Scientist: The target is the copper chaperone PCu(A)C from Balneolaceae.

Target sequence: MKYLYLLSFALLFAISCIGETEKNEPEITGDGVQIEGAWARPASEGRMSAAYFLISNFELESDTLVSVESDVAQLVEIHESYEREEGMMGMREVPQVEIPSQSTIRFQQGGLHIMLIQVTRTLADGDTFELTLNFSNSESQTIEVPVRL

Starting minibinder: QRFFADDAGYGGYSLESMAEMMEERLRRLKAEGESRAELEEIIAIYLRSLVLSAREAGGELTEEEYQELRRRFERVL

Structure prediction before any mutation:
């Protein structure tokens, strides 16, 4: 019986209700699957470039980036750079990328990126091009990608 | 072993590393039922891309190196 009263004191611990009456305001919210912060490196015609962005999934259901398309390059592939032995970098193809519910997946230098193989025109600082991102559970999205140094 | 300066923001990718990735992708596409004609087009794009990357890194693929890469990729067909 003595320990039941100690558990009653743990219910006073439910003063955590104080913390729950003051909700943290969501600073960043959204709907669906959103792509933000897109950019690409410059490249001369015929060379390779890479594009980067953030994908946020605000839905309750997981989604998957299944392909990326663009007329800016002959081939458009999802790649991941990774560290092999100390100081050496490898690169692998990633056929698709899961974007879990309520998560953000970062495409960034040294990690996941959109590889543009054999660009069809020179991409200079200030130019733009389009990428179409295809998802398993949501509609395809076409985004404008600025080229910058 | 040759090293490329890659526009992905990291230097130090080797010719061998890129060729390995390209081979693996070709095998995956074949296993998924990609046609021989489409695989041949991809191989041509890959080879041209490697030639241009070698030039950007301050070198050239020798004829022997080019033909070895071509045979390597074509073995997937």
């Amino acid at each position: 019986m003595k320990y039941l009263y100690l558990l009653s004191f743990a219910l006073l611990f439910a003063i955590s209700c104080i913390g729950e009456t003051e909700k943290n305001e969501p600073e960043i919210t959204g709907d669906g699957v959103q792509i933000e912060g897109a950019w690409a490196r410059p490249a001369s015609e015929g060379r390779m470039s890479a594009a980067y962005f953030l994908i946020s999934n605000f839905e309750l259901e997981s989604d998957t980036l299944v392909s990326v398309e663009s007329d800016v390059a002959q081939l458009v592939e999802i790649h991941e750079s990774y560290e092999r032995e100390e100081g050496m970098m490898g690169m692998r193809e990633v056929p698709q990328v899961e974007i879990p519910s309520q998560s953000t997946i970062r495409f960034q230098q040294g990690g996941l990126h959109i590889m543009l193989i054999q660009v069809t025109r020179t991409l200079a600082d200030g130019d733009t091009f389009e990428l179409t991102l295809n998802f398993s559970n949501s509609e395809s999205q076409t985004i404008e990608v600025p080229v910058r140094l | 072993q040759r090293f490329f300066a890659d526009d992905a923001g990291y230097g130090g990718y080797s010719l061998e590393s890129m060729a390995e990735m390209m081979e693996e992708r070709l095998r995956r596409l074949k296993a998924e039922g990609e046609s021989r004609a489409e695989l041949e087009e991809i191989i041509a794009i890959y080879l041209r891309s490697l030639v241009l990357s070698a030039r950007e890194a301050g070198g050239e693929l020798t004829e022997e190196e080019y033909q070895e890469l071509r045979r390597r990729f074509e073995r997937v067909l």

Colleague: All the structures and binding outcomes here are computational predictions, and none has been measured.

Scientist: The first edit is Gly12Ile, in the binder's N-terminal loop, where glycine only grazes the target's Met88 and Met89. Is binding tightened or loosened?

Colleague: Tightened, by the look of the prediction. Ile12 rests against the target's Met88 and forms a backbone-to-backbone hydrogen bond with Met89. That probably fastens the loop to this strand, outweighing contacts lost by the binder's Met18 and Leu52. This becomes the best design so far.

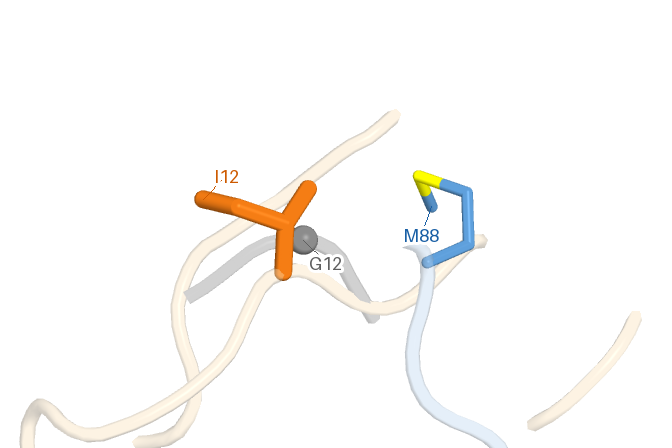
Gly12Ile beside the target's Met88, with the old residue in gray, the new side chain in orange and the target residue in blue. Here and below, any dashes link polar atoms that lie close in one sampled model; a bond that most other predictions lack is treated as absent in the text.

Scientist: Next come Asp7Leu in the loop and Leu52Ala in helix 2. Asp7 brushes the target's Met48, and Leu52 leans on its Arg47. Is this a poorer binder than the best design so far?

Colleague: No, it is predicted to be better, and both edits stay. Neither new side chain makes much contact, but binder residues 8, 9 and 10 now engage the target's His113, Gln109 and Met89, respectively. The loop may settle better, though neither edit can take the credit alone.

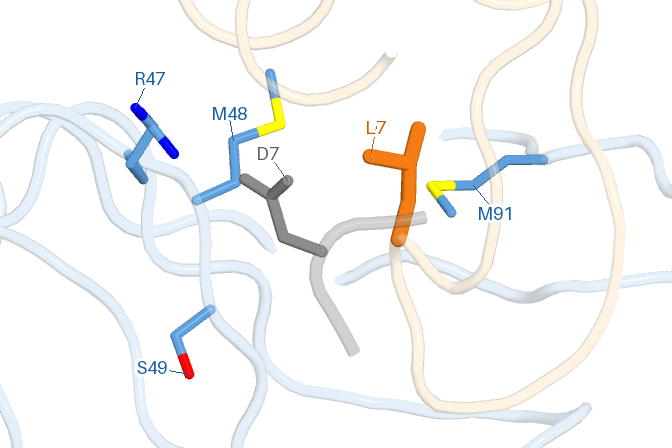
Asp7Leu with the target's Arg47, Met48, Ser49 and Met91.

Scientist: Ile12 holds the target's Met88 and Met89, while Ala52 hardly reaches its Gly46, Arg47 and Gln118. Can I order Ile12Ala with Ala52Met without worrying about losing binding?

Colleague: No, predicted binding drops, so neither is kept. Ala12 retains both contacts and Met52 meets the target's Arg47, so the contacts offer no clear cause. Alanine may bury less surface, and the binder's Arg48 also loses a hydrogen bond to the target's Gln74.

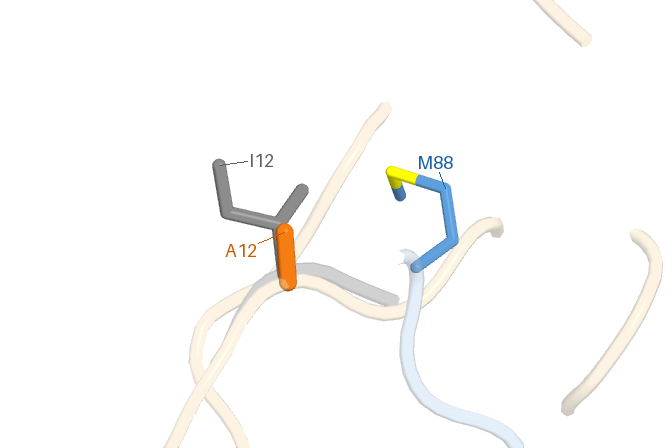
Ile12Ala beside the target's Met88.

Scientist: In the loop, Gly9 hydrogen-bonds through its backbone to the target's Gln109. Tighter or looser binding after Gly9Ala?

Colleague: Neither, really, in the model, so glycine stays. Ala9 gives up that bond and lightly touches target residues including Met91, His113 and Met115. Small gains and losses may cancel.

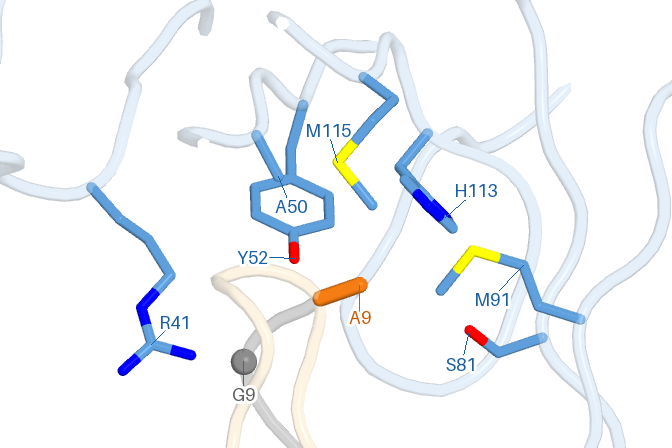
Gly9Ala among target residues including Ala50, Tyr52, Met91, His113 and Met115.

Scientist: Leu7 skims the target's Arg41, Ala50, Met91 and Met115, and Tyr10 lies against its Met89 and Gly110. Assuming a design with Leu7Pro and Tyr10Asp were built, would it beat the best design so far?

Colleague: Most likely, yes, going by the prediction, and both are carried forward. Pro7 nestles among the target's Met48, Met91 and Met115, with a backbone hydrogen bond to Arg41. Asp10 hydrogen-bonds to the target's Ser81 and Gly110 backbone. Proline plausibly stiffens the loop on a greasy patch while aspartate secures polar partners, but their contributions can't be separated.

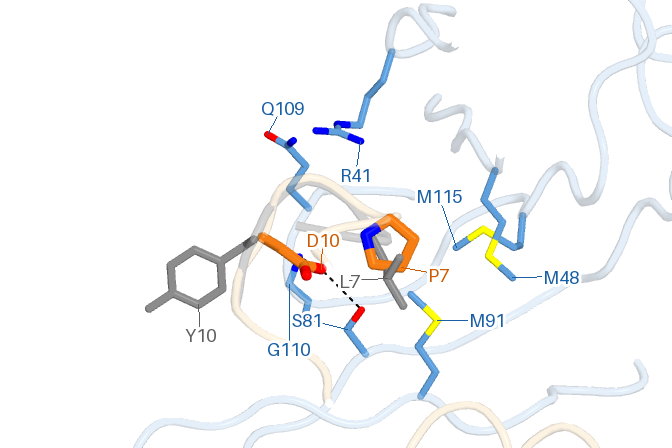
Leu7Pro and Tyr10Asp with the target's Arg41, Met48, Ser81, Met91, Gln109, Gly110 and Met115.

Scientist: Arg28 in helix 1 forms a salt bridge with the target's Glu93 and touches Pro95. Ile45 in helix 2 sits against the target's Gln74, Leu75 and Gln118. With Arg28Leu and Ile45Trp, is binding tightened or loosened?

Colleague: Loosened, according to the model, so both are dropped. Leu28 cannot form the salt bridge, Trp45 finds no new partners, and the binder's Arg48 loses its hydrogen bond. The missing polar contacts are a likely cost.

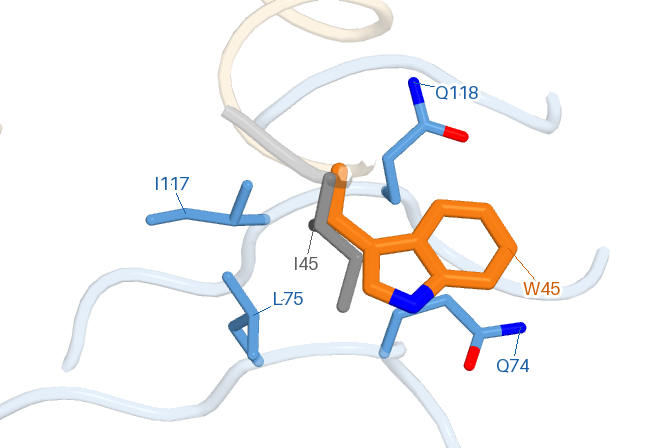
Ile45Trp with the target's Gln74, Leu75, Ile117 and Gln118.

Scientist: In helix 2, Tyr46 touches the target's Leu75 and hydrogen-bonds to its Glu77, while Arg48 bonds to its Gln74. Is a design with Tyr46Trp and Arg48Val a poorer binder than the best design so far?

Colleague: Yes, it is predicted to be far poorer, and neither edit stays. Trp46 still bonds to the target's Glu77 and reaches Met48, His79 and Ile117, but leaves Leu75. Val48 loses the bond to Gln74. Either loss could matter, and the extra contacts apparently don't compensate.

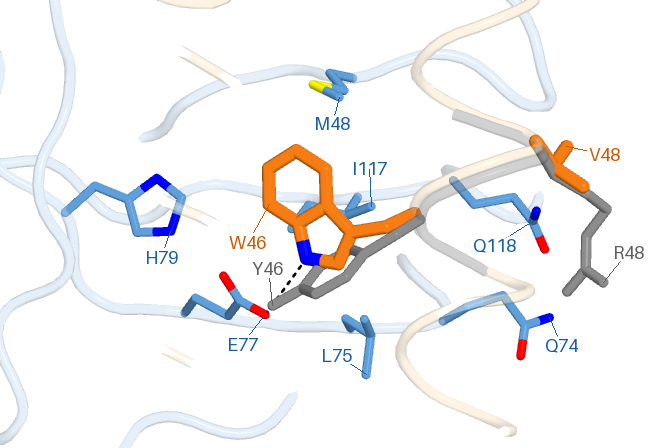
Tyr46Trp and Arg48Val among target residues including Gln74, Leu75, Glu77, His79 and Ile117.

Scientist: Back to Gly9 and its backbone bond to the target's Gln109. Can I order Gly9Leu without risking binding?

Colleague: No, binding is expected to drop, so glycine remains. Leu9 contacts the target's Met91, His113 and Met115, but the Gln109 bond goes. The binder's Asp6 and Pro7 also lose the target's Arg41 and Met48, respectively. A methyl group seems tolerable here, whereas leucine probably displaces the loop.

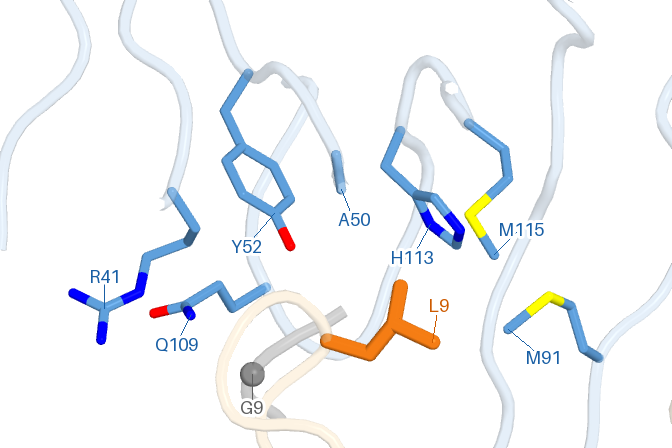
Gly9Leu among target residues including Met91, Gln109, His113 and Met115.

Scientist: Asp10 bonds to the target's Ser81 and Gly110, and Ile42 in helix 2 touches its Leu75. Tighter or looser after Asp10Glu with Ile42Leu?

Colleague: Much looser in the prediction, so neither is kept. Leu42 still touches Leu75. Glu10 keeps both bonds and adds one to the target's Tyr52, yet the binder's Asp6 and Pro7 lose their backbone bonds to the target's Arg41. The longer acid may shift the loop.

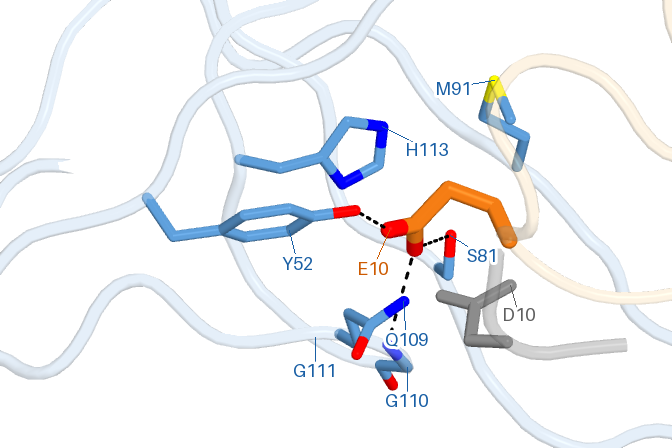
Asp10Glu among target residues including Tyr52, Ser81, Gly110 and His113.

Scientist: The loop's Gly11 makes only glancing contact with the target's Met89. If Gly11Tyr were built, would it beat the best design so far?

Colleague: Probably not; it is predicted to fall far short and is dropped. Tyr11 lies against the target's Met89, Gln109 and Gly110, but the loop again loses those bonds to the target's Arg41. Glycine may permit a backbone shape that tyrosine cannot easily adopt.

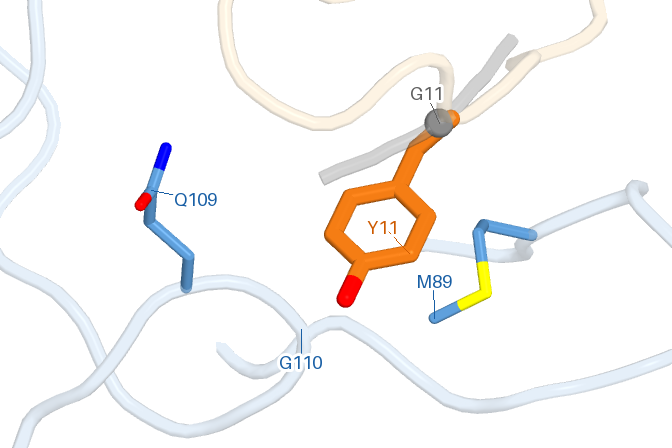
Gly11Tyr with the target's Met89, Gln109 and Gly110.

Scientist: The loop's Ala8 touches the target's His113 and makes backbone bonds to Tyr52 and Gln109, while the binder's Ala52 scarcely touches the target. With Ala8Phe and Ala52Tyr, is binding tightened or loosened?

Colleague: Loosened, by the look of the model, so both alanines stay. Phe8 contacts the target's Met48, Met91 and Met115, while the binder's Pro7 loses the first two. Tyr52 reaches the target's Gly46 and Arg47. Phenylalanine may compete with proline for one patch, though bulk at position 52 could also hurt.

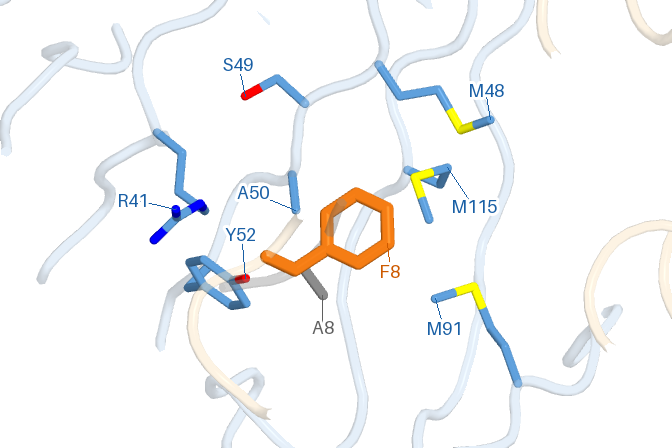
Ala8Phe among target residues including Arg41, Met48, Ser49, Met91 and Met115.

Scientist: Now Ile42Leu alone, where isoleucine meets the target's Leu75. Is it a poorer binder than the best design so far?

Colleague: No, it is predicted to be equivalent, and isoleucine stays. Leucine makes the same hydrophobic contact. That points to Asp10Glu as the likely cause of the large loss when the two were paired.

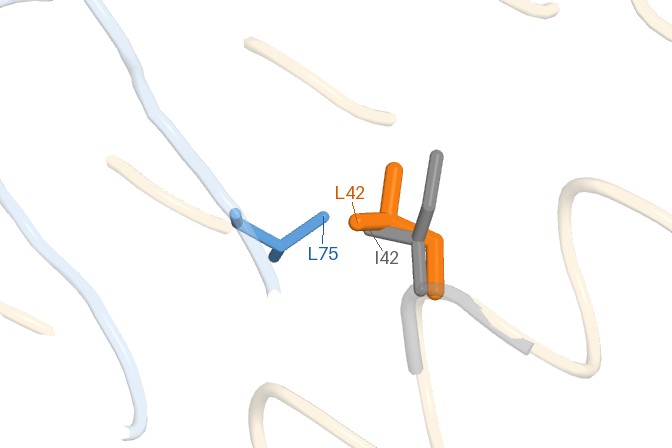
Ile42Leu beside the target's Leu75.

Scientist: In helix 1, Arg25 forms salt bridges with the target's Glu77 and Glu93, and Arg28 also pairs with that Glu93. Can I order Arg25Asp with Arg28Lys without losing binding?

Colleague: No, computed binding drops sharply, so both arginines remain. Lys28 preserves its salt bridge, but Asp25 puts a negative charge beside both target glutamates. Replacing attraction with repulsion is the likeliest explanation.

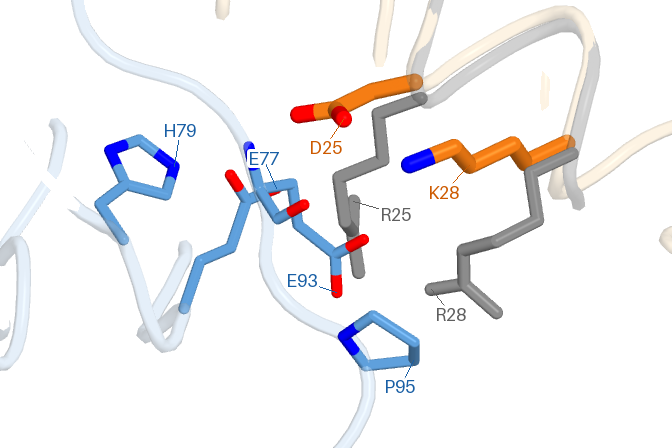
Arg25Asp and Arg28Lys with the target's Glu77, His79, Glu93 and Pro95.

Scientist: Ile12 grips the target's Met88 and Met89, and Tyr46 its Leu75 and Glu77. Tighter or looser after Ile12Met with Tyr46Ile?

Colleague: Far looser, the prediction says, and neither is kept. Met12 preserves isoleucine's contacts, whereas Ile46 loses the target's Glu77 and scarcely reaches Leu75. Suspicion therefore falls mainly on the missing tyrosine.

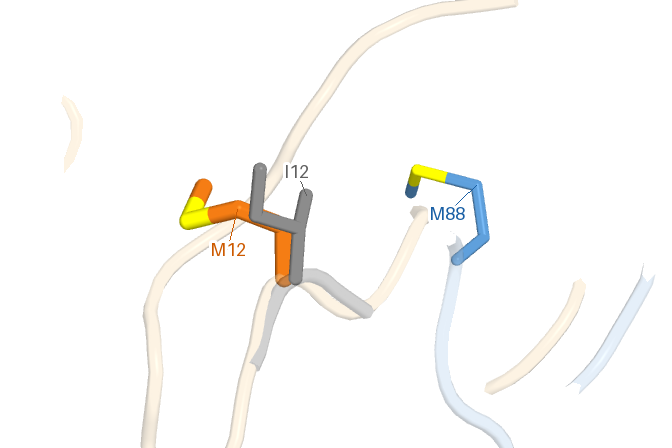
Ile12Met beside the target's Met88.

Scientist: The loop's Asp6 makes a backbone bond to the target's Arg41, and Arg25 bridges the target's Glu77 and Glu93. Would a design with Asp6Asn and Arg25Phe beat the best design so far?

Colleague: Probably not; its modelled binding falls short, so both are dropped. Asn6 keeps the backbone bond. Phe25 still lies against both glutamates but has no charge to pair with them, which probably explains the loss.

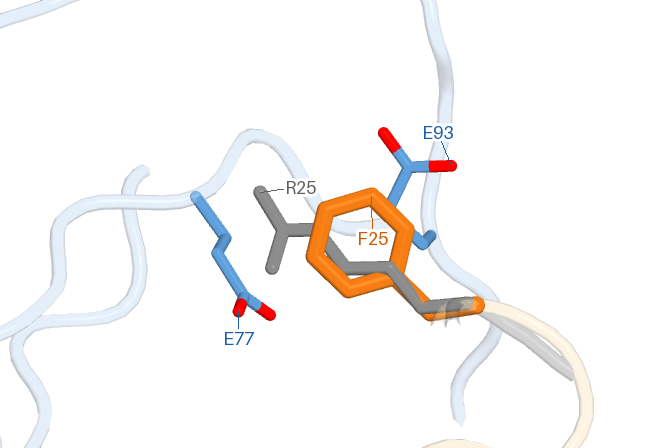
Arg25Phe with the target's Glu77 and Glu93.

Scientist: Ser17 in helix 1 touches the target's Arg84. With Ser17Asn, is binding tightened or loosened?

Colleague: Seemingly neither, as modelled, so serine stays. Asn17 touches the target's Gly90 and bonds to its Met91 backbone, but the binder's Glu20 loses a salt bridge to Arg84. It looks like an even trade.

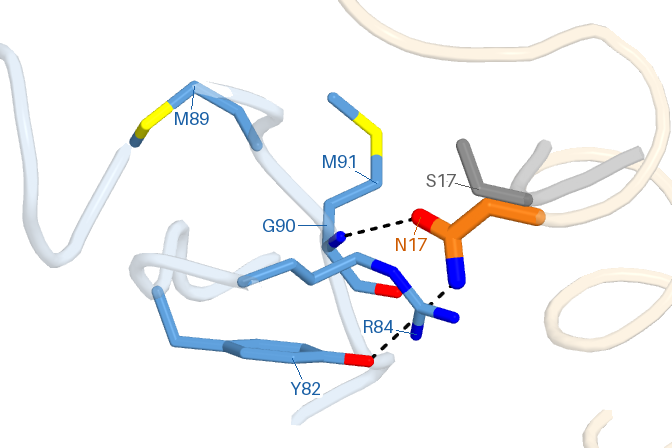
Ser17Asn with the target's Tyr82, Arg84, Met89, Gly90 and Met91.

Scientist: Arg25 pairs with the target's Glu77 and Glu93, and Ile45 rests on its Gln74, Leu75 and Gln118. Do Arg25Glu and Ile45Arg make a poorer binder than the best design so far?

Colleague: Yes, far poorer by prediction, and neither stays. The binder can't be placed reliably, so its new contacts are unknown. Charge repulsion at position 25 and lost hydrophobic packing at 45 are both plausible.

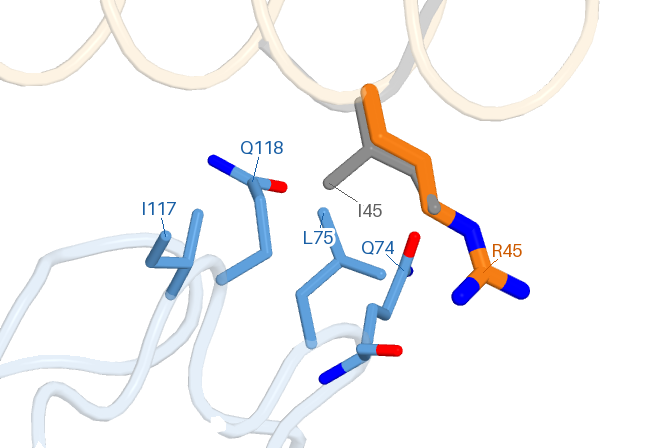
Ile45Arg, laid onto the earlier design's pose, with the target's Gln74, Leu75, Ile117 and Gln118.

Scientist: Tyr46 sits against the target's Leu75 and bonds to its Glu77. Can I order Tyr46Met alone without worrying about binding?

Colleague: No, binding is expected to fall steeply, so tyrosine stays. Met46 loses the target's Glu77 and only brushes Leu75. This isolates position 46, and suggests that a flexible hydrophobic chain cannot replace the ring and its hydroxyl.

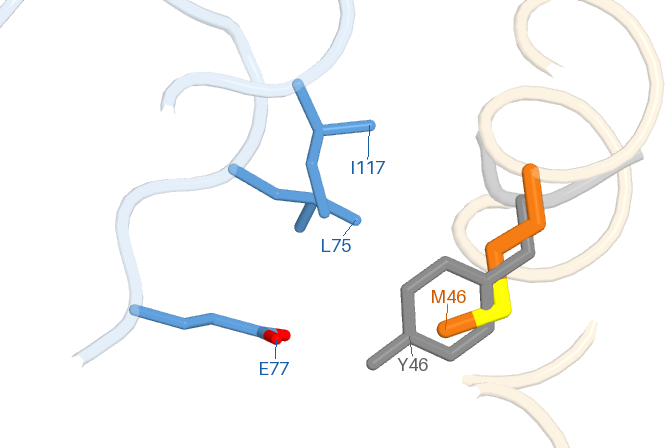
Tyr46Met with the target's Leu75, Glu77 and Ile117.

Scientist: The loop's Tyr13 bonds to the target's Ser81 and lies along Met89, Gly90 and Met91. Ile45 touches the target's Gln74, Leu75 and Gln118. Tighter or looser after Tyr13Ile with Ile45Asn?

Colleague: Much looser, as computed, and both are dropped. Ile13 keeps the methionines but loses Gly90 and the Ser81 bond, while Asn45 retains only the target's Gln74. Both sites lose contacts, and either could be responsible.

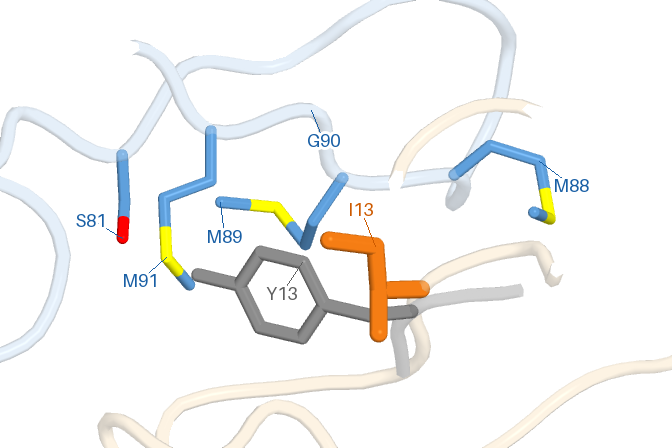
Tyr13Ile with the target's Ser81, Met88, Met89, Gly90 and Met91.

Scientist: Which design is best overall?

Colleague: The one carrying Asp7Pro (by way of leucine), Tyr10Asp, Gly12Ile and Leu52Ala. It is predicted to bind far better than the starting design, and its interface is modelled with confidence.

Final sequence: QRFFADPAGDGIYSLESMAEMMEERLRRLKAEGESRAELEEIIAIYLRSLVASAREAGGELTEEEYQELRRRFERVL

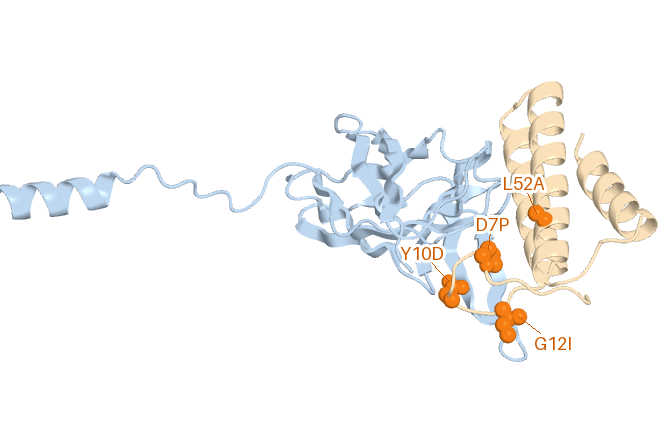
The whole final complex, with the target in pale blue, the binder in pale orange and the side chains that differ from the start as orange spheres.

Scientist: So what does this target want from a binder?

Colleague: The predictions favor a closely fitted loop. The binder's Pro7 sits among the target's Met48, Met91 and Met115, its Ile12 covers the target's Met88, and its Asp10 and Tyr13 both bond to the target's Ser81. Small residues at binder positions 8, 9 and 11 seem to let the loop's backbone reach the target's Arg41, Tyr52 and Gln109.

On the binder's helices, they favor positive charges at 25 and 28, facing the target's Glu77 and Glu93, and tyrosine at 46 to span the target's Leu75 and Glu77. Medium-sized hydrophobic side chains appear to suit positions 42 and 45. Alanine looks preferable at 52, though that position never changes alone.

The predictions argue against an acid at 25, an aliphatic chain at 46, a longer acid at 10 and bulk at the loop's small positions. Larger side chains there gain contacts of their own while their neighbours lose hydrogen bonds, and predicted binding falls.